# Nanobody substitutions against TusD

The target is the sulfurtransferase complex subunit TusD from an unclassified Halieaceae.

Target sequence: MKTLSLLIKNEPALTSGSVRFARATAATSTRVDCVFFFGKGVLHATGDNKQFWSSWARSTGARLVLCSASAETCGLLADDDFSVEGLGELIATGLNSHRVVSFG

Starting nanobody, numbered sequentially along the chain: QVQLQESGGGLVQAGGSLRLSCTASGRNPVPTVAGWFRQAPGKDREFVAAILPAEGITDNAGSVKGRFTISRDNAKNTVYLQMNSLKPEDTAVYYCAAPVQGYNINYKLRRYWGQGTQVTVSS

Here is the predicted structure of the unmutated complex.
Amino acid sequence: MKTLSLLIKNEPALTSGSVRFARATAATSTRVDCVFFFGKGVLHATGDNKQFWSSWARSTGARLVLCSASAETCGLLADDDFSVEGLGELIATGLNSHRVVSFG
Amino acid sequence: QVQLQESGGGLVQAGGSLRLSCTASGRNPVPTVAGWFRQAPGKDREFVAAILPAEGITDNAGSVKGRFTISRDNAKNTVYLQMNSLKPEDTAVYYCAAPVQGYNINYKLRRYWGQGTQVTVSS
């Protein structure tokens, strides 16, 4: 099974392609293992994009992960859908996935 | 393709310092994230420190917090690990690692570990 991880490094307005990309993968055999949000990318866990990511992750089984340093800076906490992890998890996830796609 | 070149390891007395370097080369070599892992004899490879080079955001393992500092020089595509107040338990092979993106949205997964650089801390 081929797996994919997404890296989202900038605010929703600058990384809207990530949402279109994630939506498109749901109609394919490609499995997304993890979406990792950094910097202003953690703002995807707020507003309208949060609803999309939560629903999409529940249907696909993908993990949604906020960089711990970035989440702290933006005042965000883990919840039922978004976990908070350090950059070591990002590297380990990216090194284990067949593909890594970056937005930002 | 991206290649990682590690350097800076060696033998040092406890309390001493070393700076490790990891230089990325190849087509479009700027890593999205880069990090250092280490493996002592008979142990699993463990996380040491990581950085987002463009943003400058860093993360350190608790065991090295306050002693090791990860940094970058983006003009040289190089990530550094400054290791101060070294202890014998820091003795290990240190590996640079980076997941790497391609030139567009459909890039292929890369697993990039350098060959490692030996750090030996004598008491």

All structures and binding effects here are computed, and none has been measured.

## The binder's CDR loops

Is a candidate with R111E in CDR3 predicted to bind worse than the starting design? Yes, worse. The substitution turns a positive charge negative, but neither design has a reliable modelled placement on TusD, so contacts cannot explain the loss. The starting design remains the current lead.

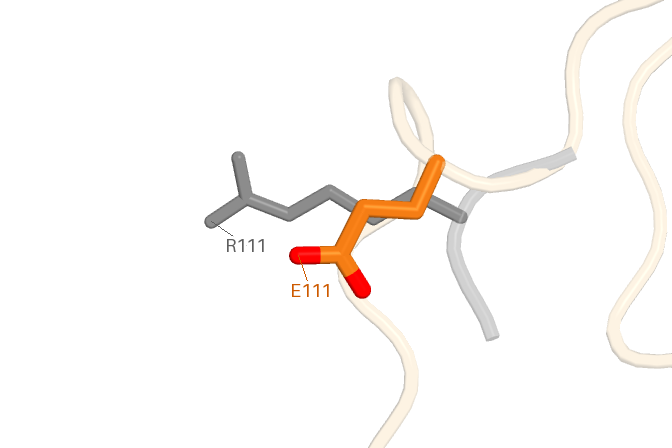
R111E, with the old binder laid onto the new pose and no target residue near enough to draw; close-ups show old side chains in gray, new ones in orange and target residues in blue. In every panel, a dashed line is a polar contact in that particular model; the text follows the consensus of the predictions, so the two can differ.

Is K108D, also in CDR3, expected to enhance or reduce affinity? Neither. This charge reversal leaves the binding mode uncertain and is not carried forward.

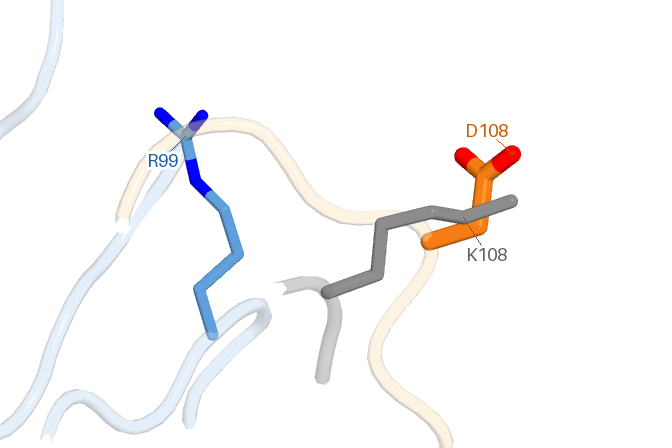
K108D, shown with target R99.

Which way does predicted affinity move with D59N in CDR2? Downward. Asparagine keeps the shape of aspartate without its charge. The charge may matter, but there is no dependable pose to check this against.

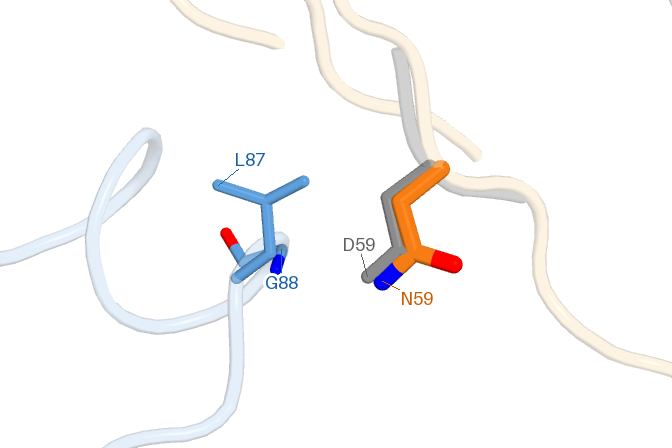
D59N with target L87 and G88, the old binder laid onto the new pose.

Does I51V in CDR2 make the modelled binder less sticky toward TusD? Yes, less sticky. Valine shortens this hydrophobic side chain by a carbon, and the complex stays too uncertain to show why that hurts.

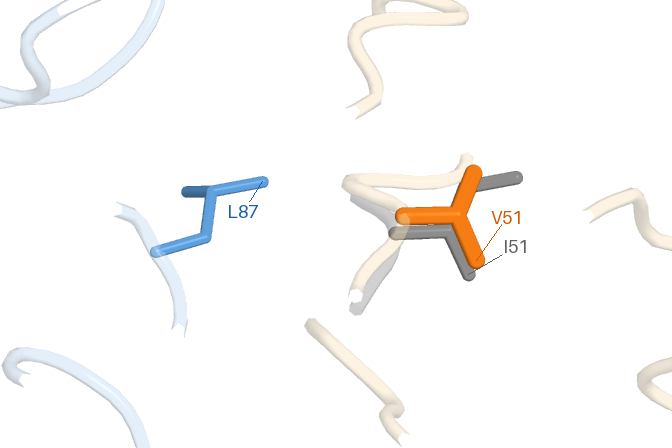
I51V, shown with target L87.

Is the candidate with I57T in CDR2 and R110L in CDR3 a poorer predicted binder than the current lead? Yes. One position becomes more polar and the other loses its charge, with no trustworthy contacts to separate their effects.

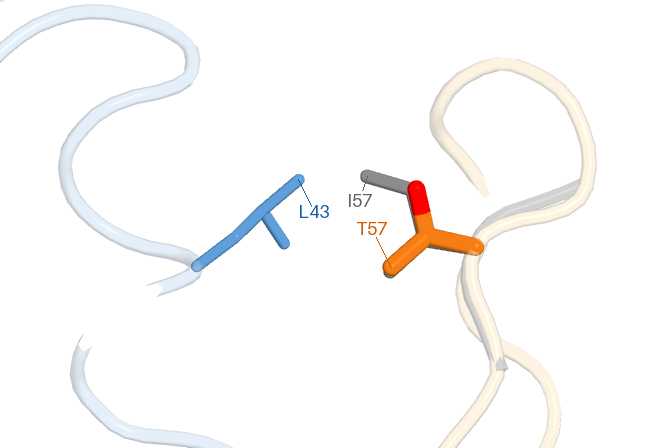
I57T with target L43, the old binder laid onto the new pose.

Are I105F and L109Y, both in CDR3, expected to raise or lower affinity? To lower it. Aromatic rings offer more surface for packing, yet this pair does not settle the nanobody onto any site.

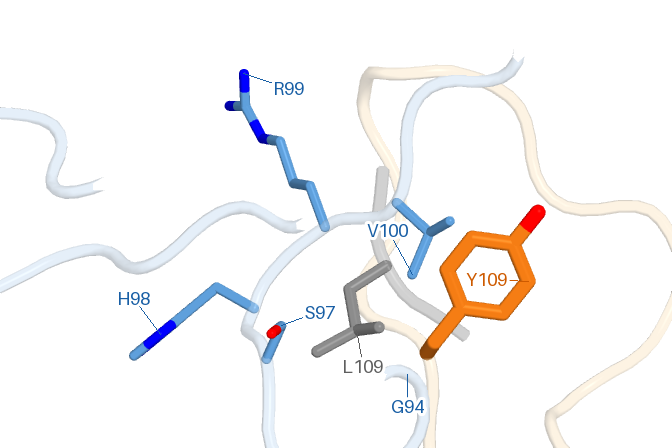
L109Y, shown with target G94, S97, H98, R99 and V100.

Where does computed affinity go with T32L in CDR1 and I51W in CDR2? Down. Both substitutions add hydrophobic bulk, and the pose remains unresolved. Position 51 has now fared poorly with a smaller and a larger side chain, though the tryptophan is not tested alone.

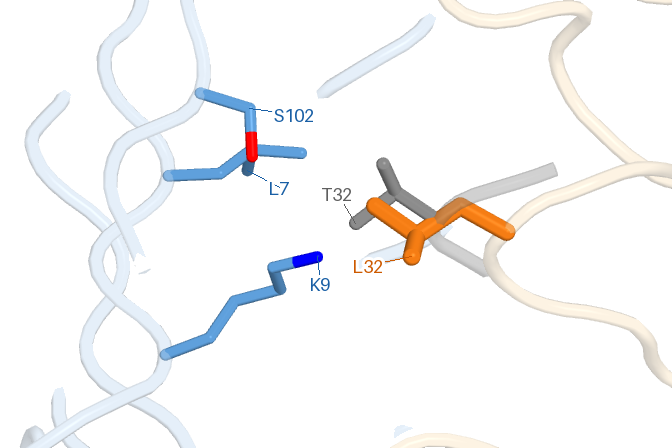
T32L, shown with target L7, K9 and S102.

With D59L in CDR2 and K108Q in CDR3, is the binder predicted to become less sticky? Yes. Both positions lose their charge, and no clear binding mode emerges. The result agrees with D59N in suggesting that the aspartate is worth keeping.

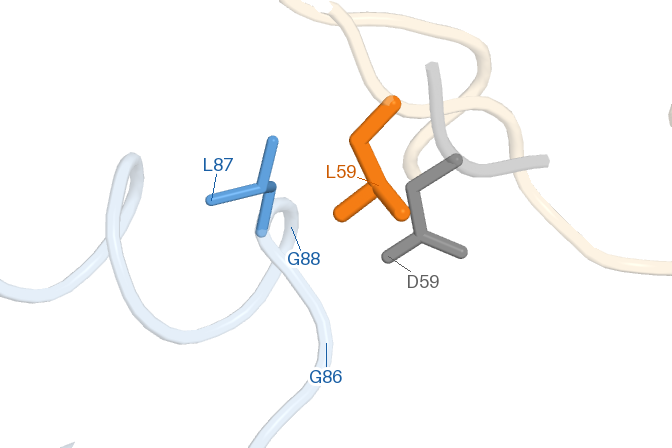
D59L, shown with target G86, L87 and G88.

Does the candidate with Q101M and R111Y in CDR3 bind worse than the current lead in the model? It does. Less polar side chains replace an amide and a positive charge, again without interpretable contacts. The starting design is still the current lead.

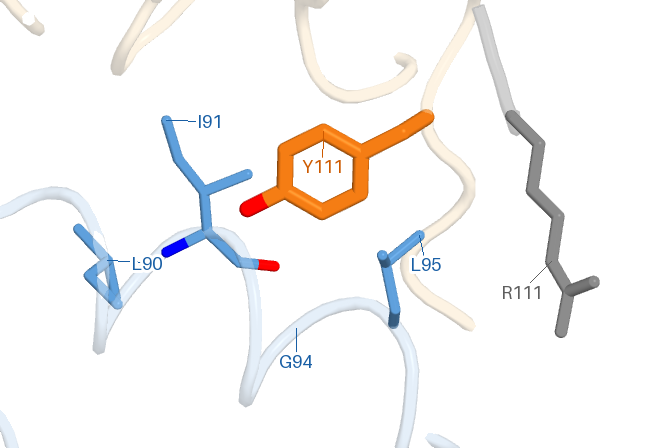
R111Y with target L90, I91, G94 and L95, the old binder laid onto the new pose.

## CDR3 and its neighbors at the target's helix and strand

Are P99I and K108D together in CDR3 expected to enhance or reduce affinity? To enhance it. The nanobody now takes a defined position, with its I99 against the target's helical L95 and its D108 just reaching R99 on a target strand.

Since K108D alone made little difference, the isoleucine probably drives the gain, perhaps with help from the aspartate. It offers a branched hydrophobic side chain to a leucine and lifts proline's constraint on the backbone. This candidate becomes the current lead.

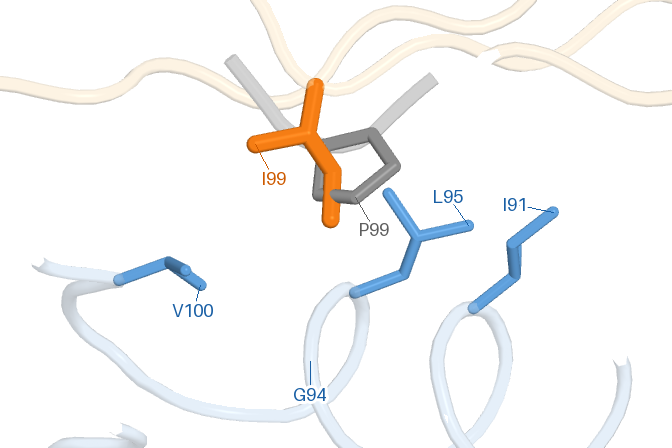
P99I, shown with target I91, G94, L95 and V100.

Which direction does predicted affinity take with L109F in CDR3? It stays about where it is. The leucine rests on target V100, while the phenylalanine also reaches G94, L95 and R99. The position evidently has room for a ring, but wider contact brings no clear benefit, so leucine stays.

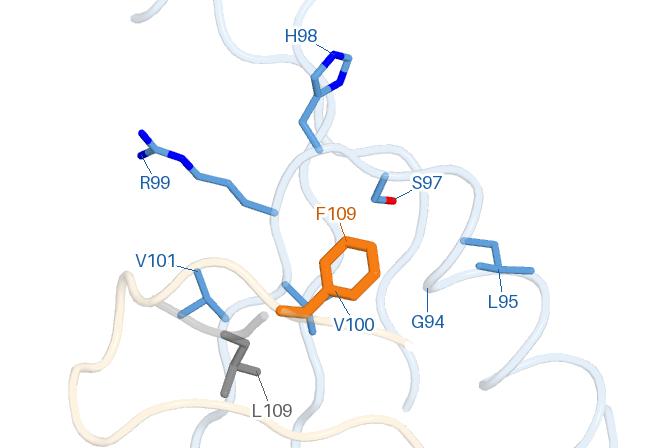
L109F, shown with target G94, L95, S97, H98, R99, V100 and V101.

Do Y107G and R111M in CDR3 leave the modelled binder less sticky? Yes, and its placement becomes uncertain again. In the current lead, Y107 only brushes target R99, whereas R111 lies against target L95 and hydrogen-bonds to its backbone. Methionine's side chain cannot donate that bond, which makes R111M the likelier cause, although the pair does not prove it.

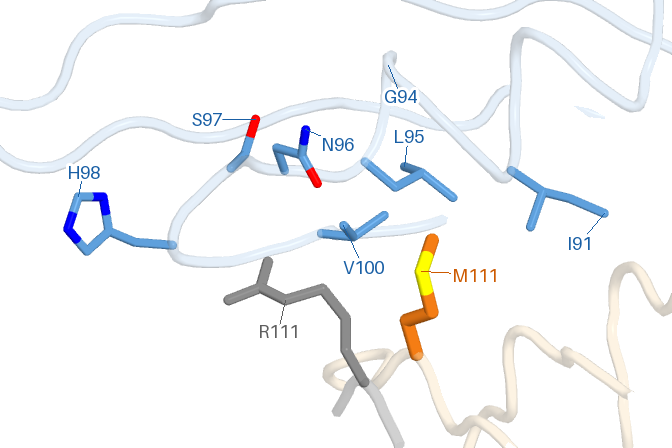
R111M, shown with target I91, G94, L95, N96, S97, H98 and V100.

Is the candidate with D59P in CDR2 and D108N in CDR3 predicted to bind worse than the current lead? Yes, far worse, and the defined pose is lost. The binder's D59 had nestled against target G86 and L87, hydrogen-bonding to the L87 backbone. Proline cannot make that side-chain bond and may distort the local chain. D108N also removes a negative charge near target R99, so either substitution could contribute.

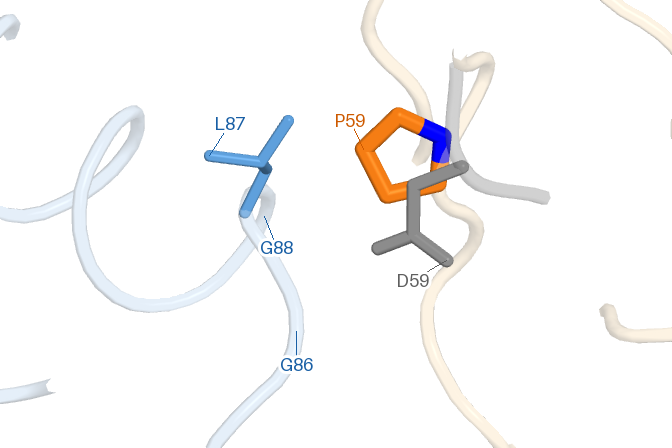
D59P, shown with target G86, L87 and G88.

Should A98L and Y107D in CDR3 raise or lower computed affinity? Neither. Binder position 98 makes no lasting target contact as alanine or leucine. At 107, tyrosine grazes target R99, and aspartate grazes H98 and R99 without forming a salt bridge. The binder's Q101 gains a hydrogen bond to the backbone of target V100, but with no net benefit the pair is set aside.

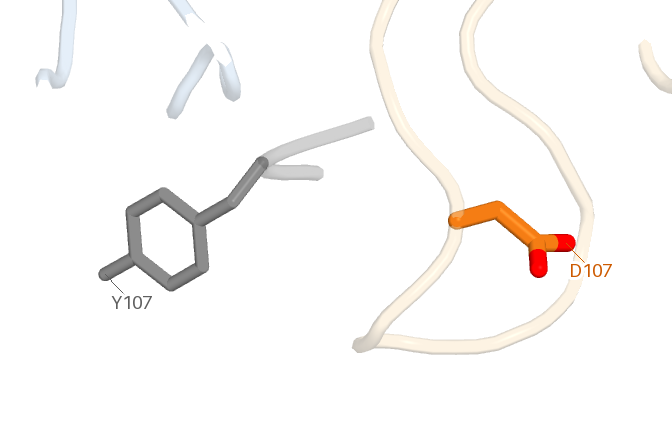
Y107D, with the old binder laid onto the new pose and no target residue near enough to draw.

How does predicted affinity move with I99F in CDR3? Sharply upward. Isoleucine meets only target L95, while phenylalanine spreads across I91, G94 and L95. Glycine has no side chain, so G94 plausibly leaves a hollow in the helix where a flat ring can lie between hydrophobic neighbors.

The binder's R111 also gains packing against target V100. A salt bridge from binder E55 to target K9 disappears, apparently an affordable loss. This single substitution gives the new current lead.

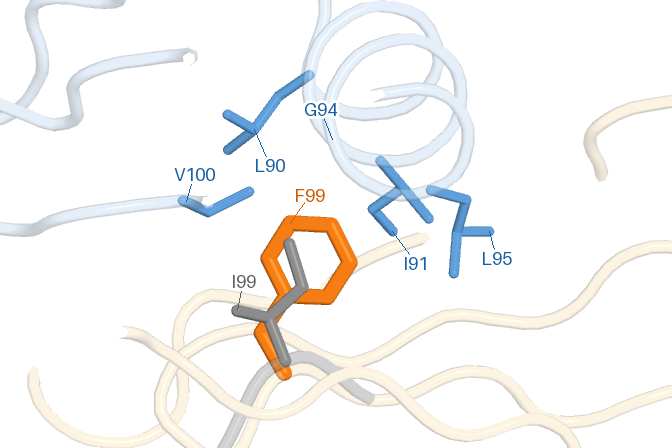
I99F, shown with target L90, I91, G94, L95 and V100.

With A34L in CDR1 and D108S in CDR3, does the model make the binder less sticky? Yes, much less. In the current lead, D108 forms a salt bridge with target R99, whereas serine only skims R99, V100 and V101. A34 lightly touches target I91, and the larger leucine holds no consistent contact.

Binder R111 also leaves target V100. New packing of binder F47 on target L87 and the return of the E55 bridge to K9 do not compensate. The lost charge pair at 108 is a plausible cause, though A34L may share responsibility.

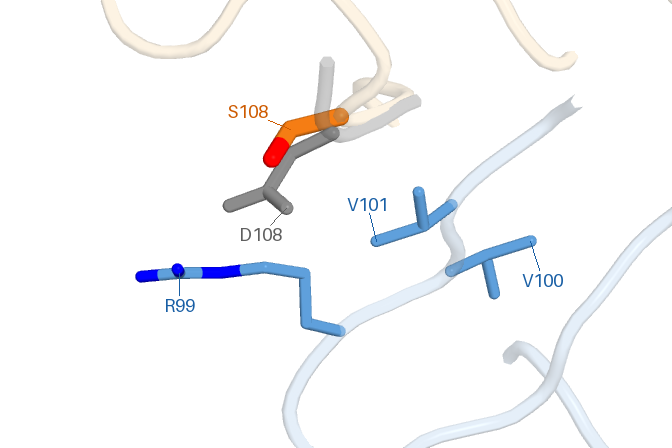
D108S, shown with target R99, V100 and V101.

Does the candidate with T32A in CDR1 and L109N in CDR3 fall below the current lead in predicted binding? Yes, far below. T32 rests against target K9, a contact alanine gives up. L109 packs against target V100 and S102 and pairs its backbone with that of V100. Asparagine contacts R99 and V100 and still hydrogen-bonds to the V100 backbone, but the backbone-to-backbone pairing is gone.

Elsewhere, binder A50 and I105 pick up contacts, while F99 loses target L95 and R111 loses its hold on H98 and V100. A polar amide beside V100 may unsettle this hydrophobic region, but its effect cannot be separated from that of T32A.

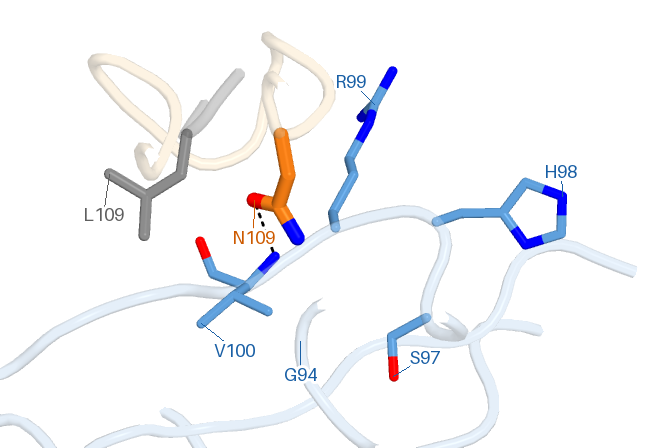
L109N with target G94, S97, H98, R99 and V100, the old binder laid onto the new pose.

Are Y107G and L109V in CDR3 expected to strengthen or weaken binding? To strengthen it. Y107 only grazes target V100, V101 and S102, but G107 makes a backbone-to-backbone hydrogen bond with S102. V109 preserves leucine's backbone bond to V100 and its packing on V100 and S102. Binder Q101 gains hydrogen bonds to target K9 and S102, and T32 gains contact with target F38.

Removing the ring may let CDR3 lie closer along the target strand, and valine suits an extended backbone, though neither substitution is tested alone. The result also supports suspecting R111M in the earlier candidate containing Y107G. Both substitutions join the current lead.

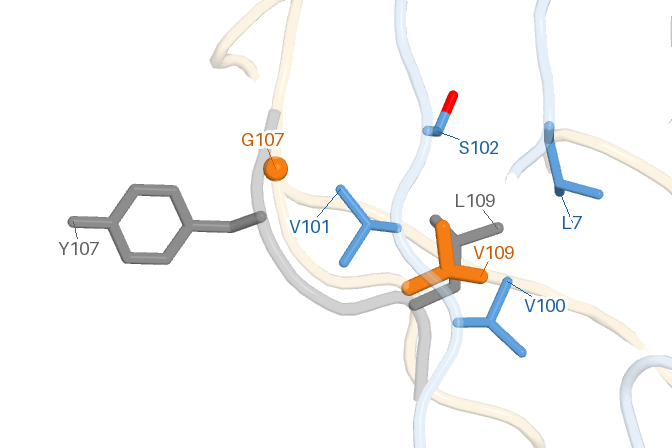
L109V and Y107G, shown with target L7, V100, V101 and S102.

Which way does computed affinity go with G35N in CDR1 and D108Y in CDR3? Steeply downward. N35 presses on target I91, which glycine hardly reaches. Y108 lies against target R99 and V101 but cannot reproduce aspartate's salt bridge.

Binder D59 gains a hydrogen bond to the backbone of target G88, F99 trades target L90 for V100, and R111 loses its packing on V100. Crowding near I91 and the missing charge pair could both contribute, and neither substitution is kept.

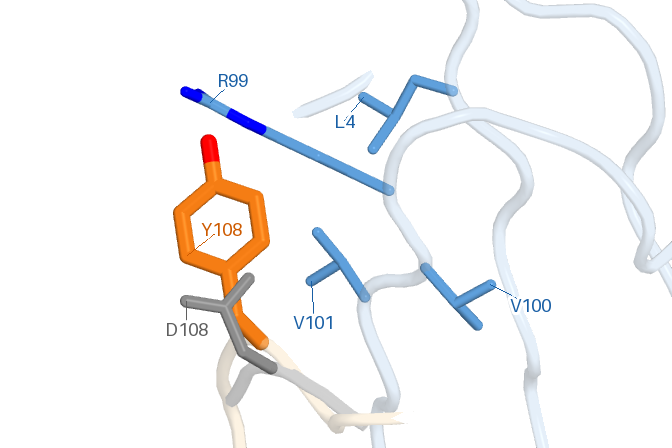
D108Y, shown with target L4, R99, V100 and V101.

## The whole interface

The best design carries P99F, Y107G, K108D and L109V, all in CDR3. It has a confidently modelled interface and is predicted to bind far better than the starting nanobody.

Final sequence: QVQLQESGGGLVQAGGSLRLSCTASGRNPVPTVAGWFRQAPGKDREFVAAILPAEGITDNAGSVKGRFTISRDNAKNTVYLQMNSLKPEDTAVYYCAAFVQGYNINGDVRRYWGQGTQVTVSS

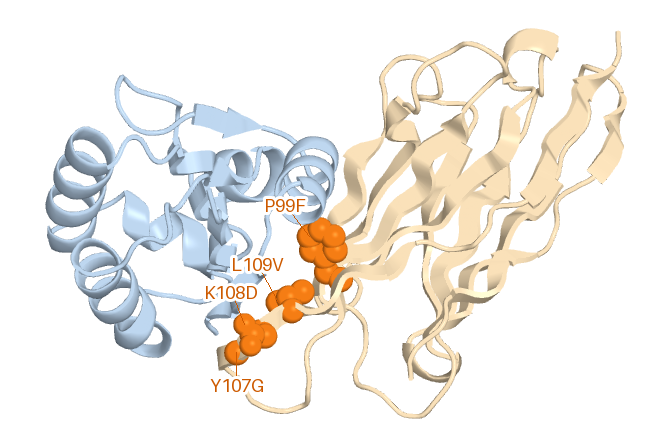
The final complex, with the target in pale blue, the binder in pale orange and side chains that differ from the start as orange spheres.

On the target helix, the predictions favor hydrophobic cover. Binder F99 spans L90, I91, G94 and L95, and its advantage over isoleucine is the clearest gain from a single substitution. Binder V33 and framework F37 also meet I91, framework W113 meets L95, and A50 and L52 cover L87.

Along the target strand and chain end, they favor backbone pairing: binder V109 with V100, G107 with S102, and I105 with G104. Glycine suits 107, a hydrophobic side chain suits 109, and a negative charge at 108 complements target R99.

They also favor keeping the polar anchors. Binder D59 bonds to the L87 backbone, Q101 to K9 and S102, and R111 to the backbones of G94, S97 and H98.

The predictions argue against replacing D59 or R111. On evidence from paired substitutions only, they also argue against neutralizing D108, putting asparagine at 109, shrinking T32, or enlarging binder positions 34 and 35 beside target I91.